# Substitutions in a minibinder against GreA

The target was transcription elongation factor GreA from Chthonomonas.

Target sequence: MSEDSEIVLTPGGHAKLRQRLDYLRNVQRPDIARRLRAAKEGDDLTENSEYETAKQEQALVESEILELGHLLQMARVVDDESIPTDHVGIGSIVAMTNLESGARWEFTLVSSAEADPDHNLISDESPIGKAVMGKKVGDIVSIRVPKGIMNYRIESIRK

Starting binder sequence: MISGIYREFQRYLRYLRYRKPRAYRIFRRLFYYYLMMYQIAEDPEEKEEWKEKLRELLKEIKRVVRRR

Modelled complex:
């Protein structure tokens, strides 16, 4: 079964995720283990609350370690020469204009593992990412919203 | 900052994916929809309204993860 056939990362994204995984394994996981041990040795309500909190963090950390480990094992790293400029793909910097308002929006399309909305790194799994993938300059991207359809035109694709 | 909400929500989604797959699919769908609405909103007040919906969704997914 090919569950990760399109896991593609930028070199910077791969390095960042590797660093995150190392931090989880070498820092957070041991810290949580110490917190759990300390909480079990205590018997007041404050330490019981810390035990529940630490157990929850343990589950979250272990889930992230599992997913990042698998992702980094299966991911392909795109080099700059492979990022297309004649259509939208992973690594593309896309500029779009809202055809009703004239507003312009620019973002970089990345894998979900690299996404960072405040830095305009938009996941390829998001509705916006799915709508622009493979599109070309001049193409119209339609997005359904509660009040109807919003139409954007792709103005440029850079790398 | 929306990136903090995004990263925190992703932590809970990872937890749910294999443990509560039905909840995972619901929260994933709602989260991406609210995030999209935030991203395309041009009015600052509308953006803030969608950001608050994302905060509320984060509280809800935390509650689901904390349930036994």
């Amino acid at each position: 079964m090919s569950e990760d056939s399109e896991i593609v990362l930028t070199p910077g994204g791969h390095a960042k995720l590797r660093q995150r995984l190392d931090y989880l394994r070498n820092v957070q996981r041991p810290d949580i283990a110490r917190r759990l041990r300390a909480a079990k040795e205590g018997d007041d309500l404050t330490e019981n609350s810390e035990y529940e909190t630490a157990k929850q963090e343990q589950a979250l950390v272990e889930s992230e370690i599992l997913e990042l480990g698998h992702l980094l094992q299966m991911a392909r790293v795109v080099d700059d020469e492979s990022i297309p400029t004649d259509h939208v793909g992973i690594g593309s910097i896309v500029a779009m204009t809202n055809l009703e308002s004239g507003a312009r929006w620019e973002f970089t399309l990345v894998s979900s593992a690299e996404a960072d909305p405040d830095h305009n790194l938009i996941s390829d799994e998001s509705p916006i990412g799915k709508a622009v993938m493979g599109k070309k300059v001049g193409d119209i991207v339609s997005i359904r919203v509660p009040k109807g359809i919003m139409n954007y035109r792709i103005e440029s694709i850079r790398k | 900052m929306i990136s903090g909400i995004y990263r925190e929500f992703q932590r809970y989604l990872r937890y749910l994916r294999y443990r509560k797959p039905r909840a995972y699919r619901i929260f994933r769908r709602l989260f991406y929809y609210y995030l999209m609405m935030y991203q395309i909103a041009e009015d600052p007040e509308e953006k803030e309204e969608w950001k608050e919906k994302l905060r509320e969704l984060l509280k809800e997914i935390k509650r689901v993860v904390r349930r036994r």

Every structure and binding outcome described here was computed, and none was measured.

## 1. E42N+R68K

Binder Glu42, in a loop, hydrogen-bonded to target Asn98 and Ser101 and touched Ala103, while binder Arg68 had no lasting contact. Predicted affinity following E42N+R68K turned out lower, so the starting design remained the parent sequence. Asn42 only grazed target Ala103, and Lys68 stayed free. The shorter, neutral asparagine probably could not sustain the hydrogen bonds.

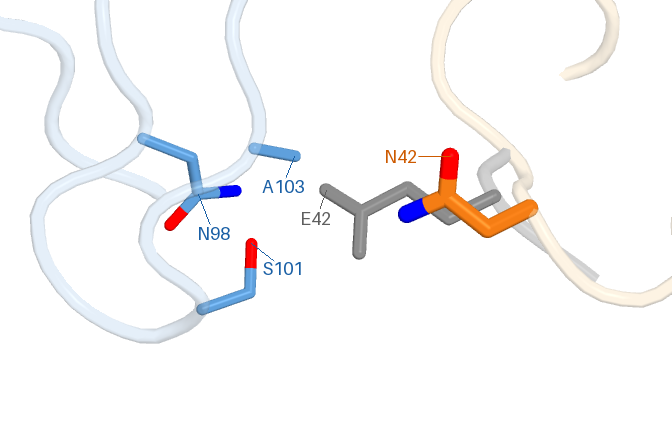
E42N beside target Asn98, Ser101 and Ala103, with the old side chain gray, the new one orange and target residues blue. Dashes in these pictures mark polar contacts in a single prediction; only those that persist from model to model count as bonds in the text.

## 2. L35K+Q39D

In binder helix 2, Leu35 rested against target Pro117, and Gln39 against target Trp105. What L35K+Q39D did was sharply reduce predicted binding, and it was dropped. Lys35 and Asp39 kept those neighbours, but binder Ser3 lost its hydrogen bond to target Asp116. Placing charges against nonpolar rings may have been costly, though neither substitution was tested alone.

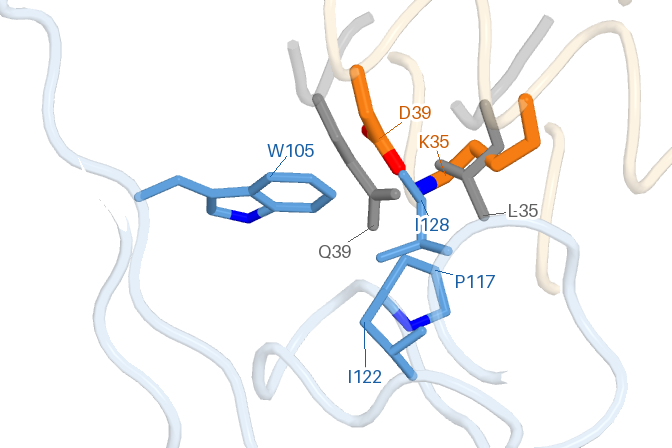
L35K+Q39D with target Trp105, Pro117, Ile122 and Ile128.

## 3. Y12M+R68H

Tyr12, in binder helix 1, touched target Leu60, while the binder's terminal Arg68 was free. In the predictions, the Y12M+R68H form performed on a par with the parent sequence, which was retained. Met12 still reached target Leu60 and His68 found no partner, suggesting that position 12 did not need a ring.

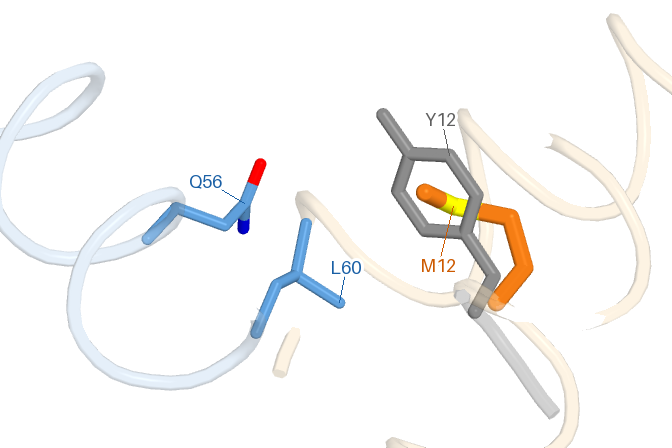
Y12M with target Gln56 and Leu60.

## 4. R28L+E42R

Arg28, in binder helix 2, formed a salt bridge with target Glu125, and binder Glu42 bonded to target Asn98 and Ser101. The binder bearing R28L+E42R was predicted to underperform the parent sequence and was discarded. Those interactions disappeared, as did binder Arg19's hydrogen bond to target Ser63, although Arg42 still touched target Ala103. As in variant 1, losing Glu42 was a plausible cause.

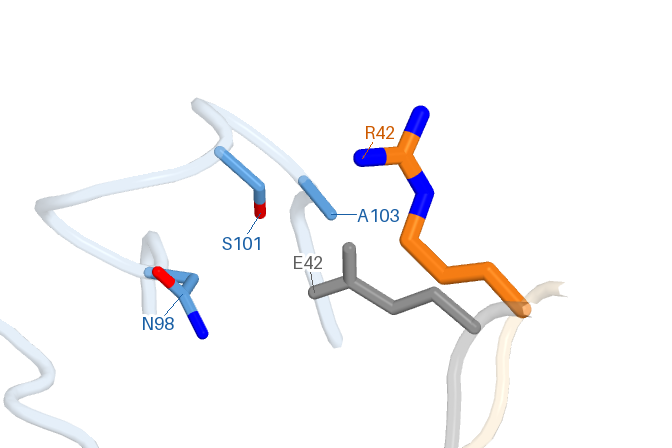
E42R with target Asn98, Ser101 and Ala103.

## 5. I2K+R19M

In binder helix 1, Ile2 lay against target Pro117 and bonded through its backbone to target Asp118, while Arg19 bonded to target Ser63. When I2K+R19M was applied, predicted binding went down, so the parent sequence stayed. Neither new residue held a contact, and binder Ser3 lost part of its hold on target Asp116 and Asp118. Binder Arg7 approached the like-charged target Arg20, while binder Glu46 gained a salt bridge to target Lys147. Lysine may have unseated the start of the helix.

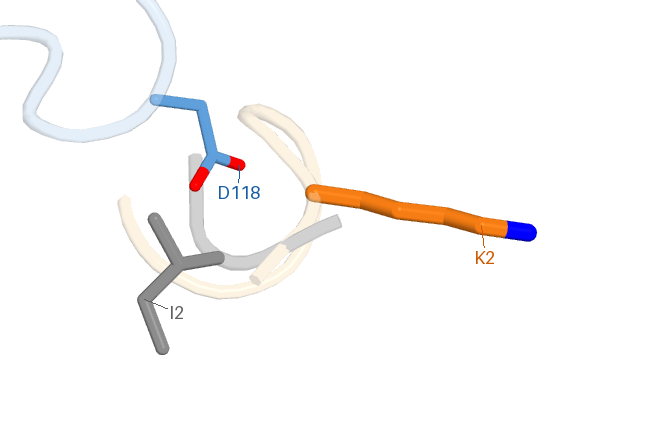
I2K near target Asp118, with the old binder laid onto the new pose.

## 6. I2V+R19K

These substitutions again replaced binder Ile2, beside target Pro117, and binder Arg19, bonded to target Ser63. Computed affinity following I2V+R19K was essentially unchanged, and the pair was not kept. Val2 preserved isoleucine's contacts, whereas Lys19 lost the hydrogen bond. That bond thus seemed dispensable, making position 2 the likelier problem in variant 5.

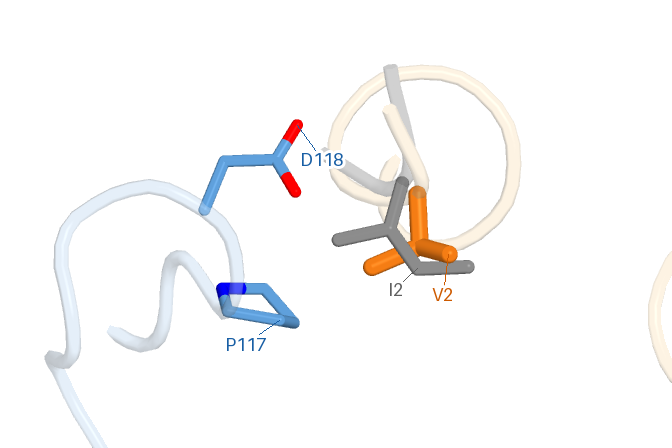
I2V with target Pro117 and Asp118.

## 7. M1Y+Y15L

Binder Met1 brushed target Asp118, and Tyr15, in helix 1, covered target Ala59 and Leu60. M1Y+Y15L basically left predicted binding as it was and was not adopted. Tyr1 bonded through its backbone to target Asp118, while binder Arg19 let go of target Ser63. Leu15 covered the same nonpolar patch, for which an aliphatic side chain apparently sufficed.

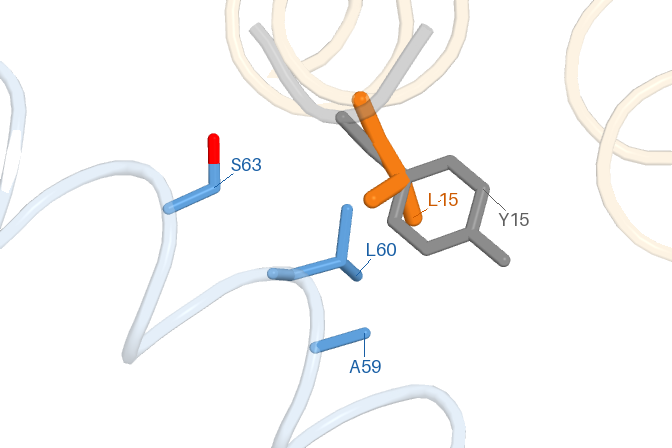
Y15L with target Ala59, Leu60 and Ser63.

## 8. Y32H+I40K

In binder helix 2, Tyr32 sat against target Ser126 and Pro127, and Ile40 against target Met150. The Y32H+I40K form was predicted to perform far worse than the parent sequence and was rejected. It could not be placed reliably on the target, so no contacts explained the result. Making this face more polar at either position may have disrupted its packing.

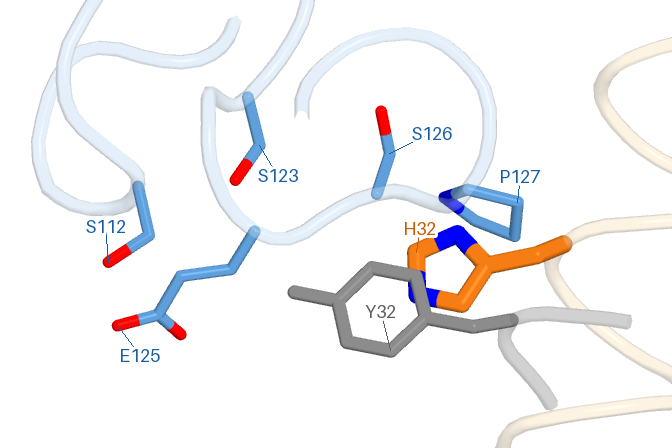
Y32H with target Ser112, Ser123, Ser126 and Pro127.

## 9. Y12L+M36Y

Binder Tyr12 touched target Leu60, and Met36, in helix 2, nestled among target Pro127, Ile128 and Ile143. The binder bearing Y12L+M36Y fell far short of the parent sequence in predicted binding and was set aside. Leu12 kept its contact, but Tyr36 instead met target Trp105, Val145, Met150 and Tyr152, hydrogen-bonding to the last. Binder Arg17 and Arg19 lost their links to target Glu67 and Ser63. Since position 12 had tolerated methionine, the likelier cause was a ring too bulky for the site of Met36.

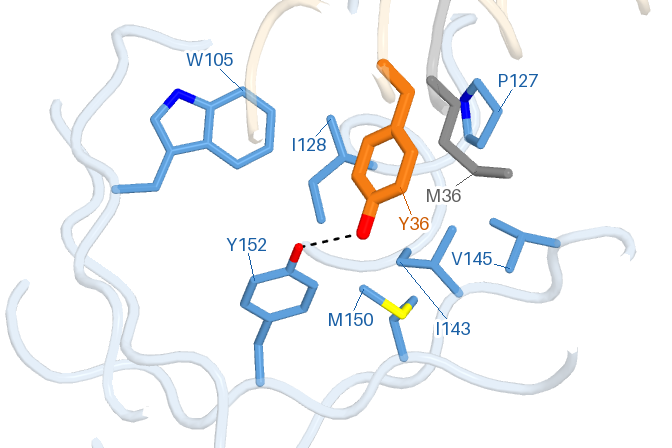
M36Y with target Trp105, Pro127, Ile128, Ile143, Val145, Met150 and Tyr152.

## 10. R11Q+R14Y

In binder helix 1, Arg11 touched target Leu60 and paired with Glu57, but sat near the target's positive Arg20. Binder Arg14 formed salt bridges with target Glu64 and Glu67. With R11Q+R14Y applied, predicted binding went up, and this variant became the parent sequence.

Gln11 stayed on target Leu60 and hydrogen-bonded to Glu64, while Tyr14 lay across target Glu64 and Glu67. Farther away, binder Tyr32 gained a bond to target Ser112 and binder Trp50 reached target Pro146, though helix 2 lost some packing. Relief of charge repulsion, the new ring's packing, or both may have outweighed the lost salt bridges.

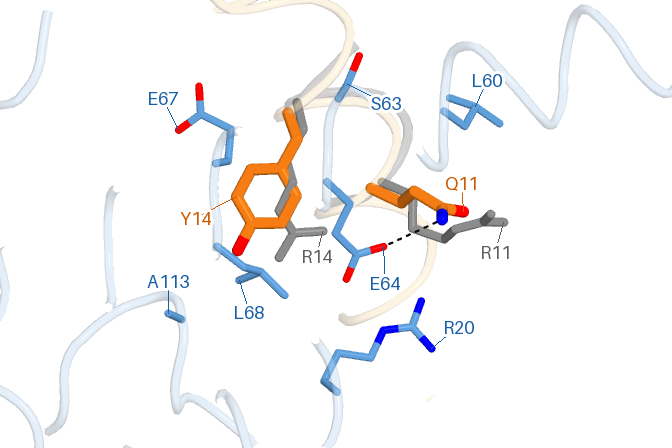
R11Q+R14Y with target Arg20, Leu60, Glu64 and Glu67.

## 11. M1H+R66Y

Binder Met1 now bonded through its backbone to target Asp118, and Arg66, in helix 3, skimmed target Gln56. Modelled affinity following M1H+R66Y turned out much the same, so the parent sequence stood. His1 lost the bond, Tyr66 settled against target Gln56 and Leu60, and binder Tyr15 and Val65 bonded to target Gln56. These additions were apparently minor or offset by the loss.

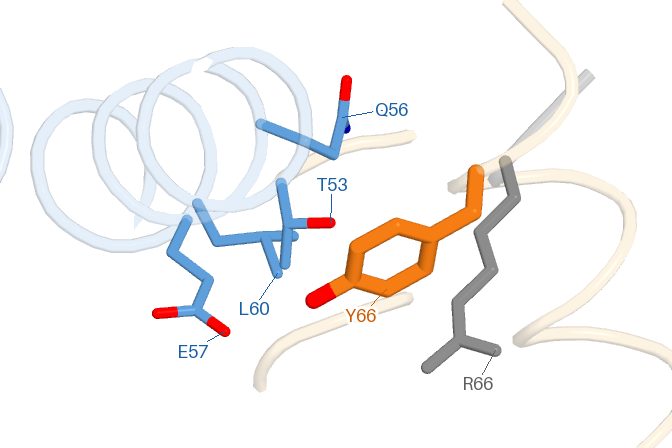
R66Y with target Thr53, Gln56, Glu57 and Leu60.

## 12. I2V+M36D

Binder Ile2 contacted target Pro117 and Asp118, and binder Met36 lay among target Pro127, Ile128 and Ile143. What I2V+M36D did was boost predicted binding, and both substitutions were carried forward.

Val2 kept the same contacts. Asp36 still touched target Ile128 and hydrogen-bonded to its backbone and to target Ser126. Binder Gln39 gained a bond to the backbone of target Pro117 and contact with Ile122, while binder Ile40 reached target Tyr152. The short carboxylate probably satisfied donors that methionine could not, letting helix 2 seat better. I2V had appeared in a neutral variant, which pointed toward M36D without isolating it.

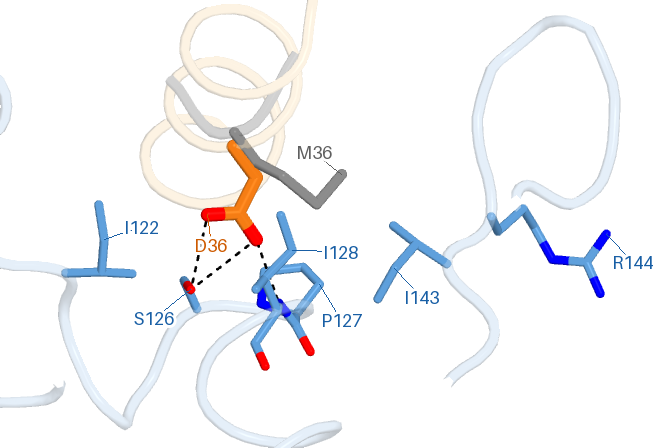
M36D with target Ser126, Pro127, Ile128 and Ile143.

## 13. Q10L+Y18F

In binder helix 1, Gln10 bonded to the backbone of target Ser112, and Tyr18 grazed target Glu67. The Q10L+Y18F form was computed to perform about as well as the parent sequence and was not kept. Leu10 only brushed target Ser112 and Ala113, and Phe18 remained marginal. The lost hydrogen bond seemed to contribute little.

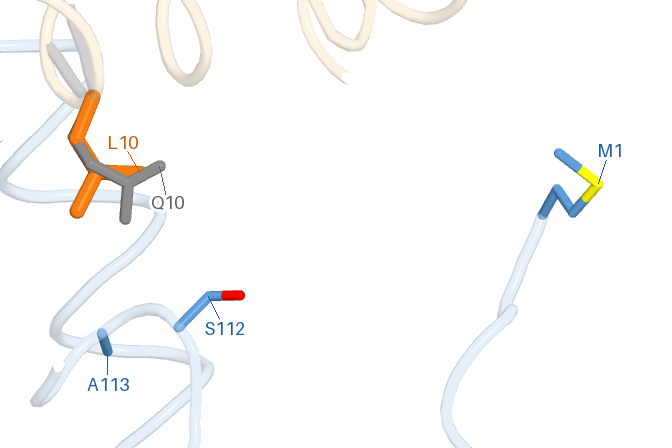
Q10L with target Met1, Ser112 and Ala113.

## 14. M1G+Q39F

Binder Met1 bonded to target Asp118, while binder Gln39 touched target Trp105 and Ile122 and bonded to the Pro117 backbone. The binder bearing M1G+Q39F performed like the parent sequence in the predictions and did not replace it. Both hydrogen bonds vanished, and Phe39 sat among target Trp105, Phe107, Asn120 and Ile122. Aromatic packing may have balanced these losses and the reduced contacts of binder Ser3 and Tyr6.

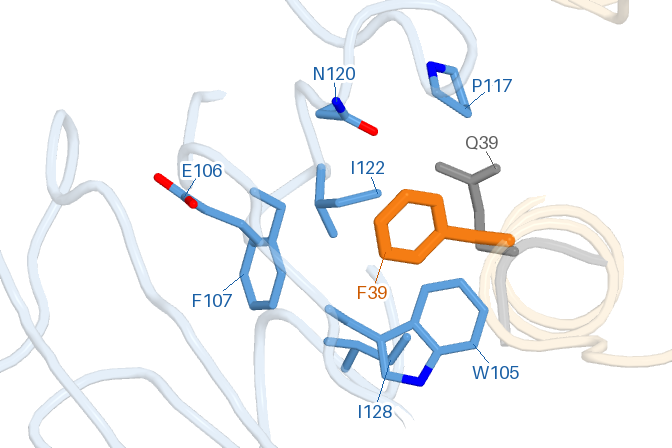
Q39F with target Trp105, Phe107, Pro117, Asn120 and Ile122.

## 15. Y12G+R66E

Binder Tyr12 leaned on target Leu60, and binder Arg66 on target Gln56. When Y12G+R66E was applied, predicted binding stayed flat, and the parent sequence was retained. Gly12 made no lasting contact, while Glu66 still met target Gln56. Neither the side chain at 12 nor the charge at 66 appeared essential.

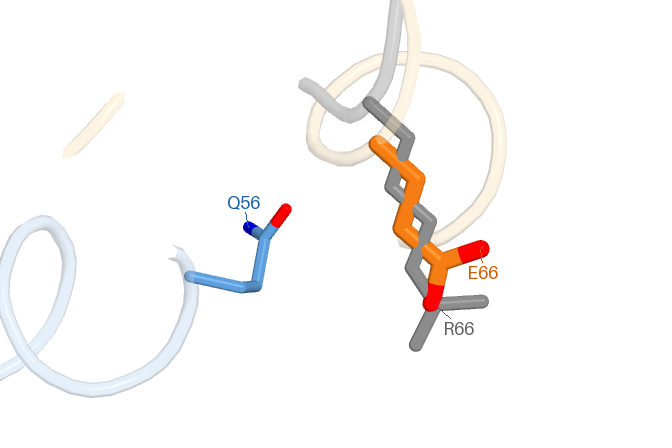
R66E with target Gln56.

## 16. R17F+R28T

Arg17, in binder helix 1, paired with target Glu67 and bonded to the backbone of target Met1, while binder Arg28 paired with target Glu125. Predicted affinity following R17F+R28T was about unchanged, and neither substitution was kept. Phe17 rested on target Met1, and Thr28 scarcely reached target Glu125. Binder Arg19 and Tyr32 lost hydrogen bonds, but binder Tyr18 moved against target Ser63 and Leu66 and bonded to Glu67, perhaps compensating.

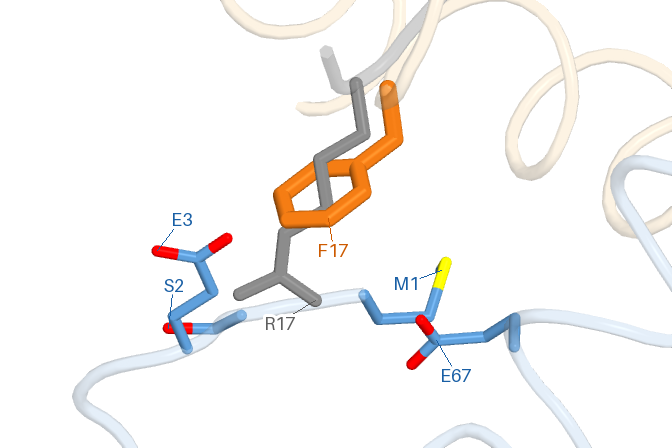
R17F with target Met1, Ser2, Glu3 and Glu67.

## The final design and what the predictions favored

The best design came from variant 12 and carried I2V+R11Q+R14Y+M36D. It was predicted to bind far better than the starting design, with a confidently modelled interface.

Final binder sequence: MVSGIYREFQQYLYYLRYRKPRAYRIFRRLFYYYLDMYQIAEDPEEKEEWKEKLRELLKEIKRVVRRR

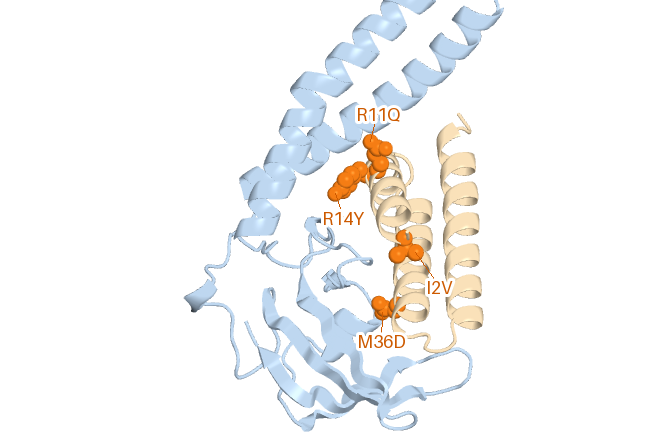
The final complex, with the target pale blue, the binder pale orange and side chains that differ from the start as orange spheres.

Because substitutions came in pairs, preferences at single positions remained inferences. On binder helix 2, the predictions favored a short hydrogen-bond acceptor at 36, facing target Ser126 and the Ile128 backbone. Around it, they favored keeping aromatic Tyr32, nonpolar Leu35 and Ile40, and uncharged glutamine or phenylalanine at 39, with Glu42 in the following loop reaching target Asn98 and Ser101.

On binder helix 1, they favored isoleucine or valine at 2 against target Pro117, with Ser3 bonded to target Asp116 and Asp118. Neutral Gln11 and aromatic Tyr14 were together preferred to arginines along the target helix bearing Leu60, Glu64 and Glu67. Binder positions 1, 10, 12, 15, 17, 18, 19, 28, 66 and 68 each tolerated some change.

The predictions argued against lysine at binder position 2, 35 or 40, histidine at 32, a bulky ring at 36, aspartate at 39, and giving up the hydrogen bonds of Glu42.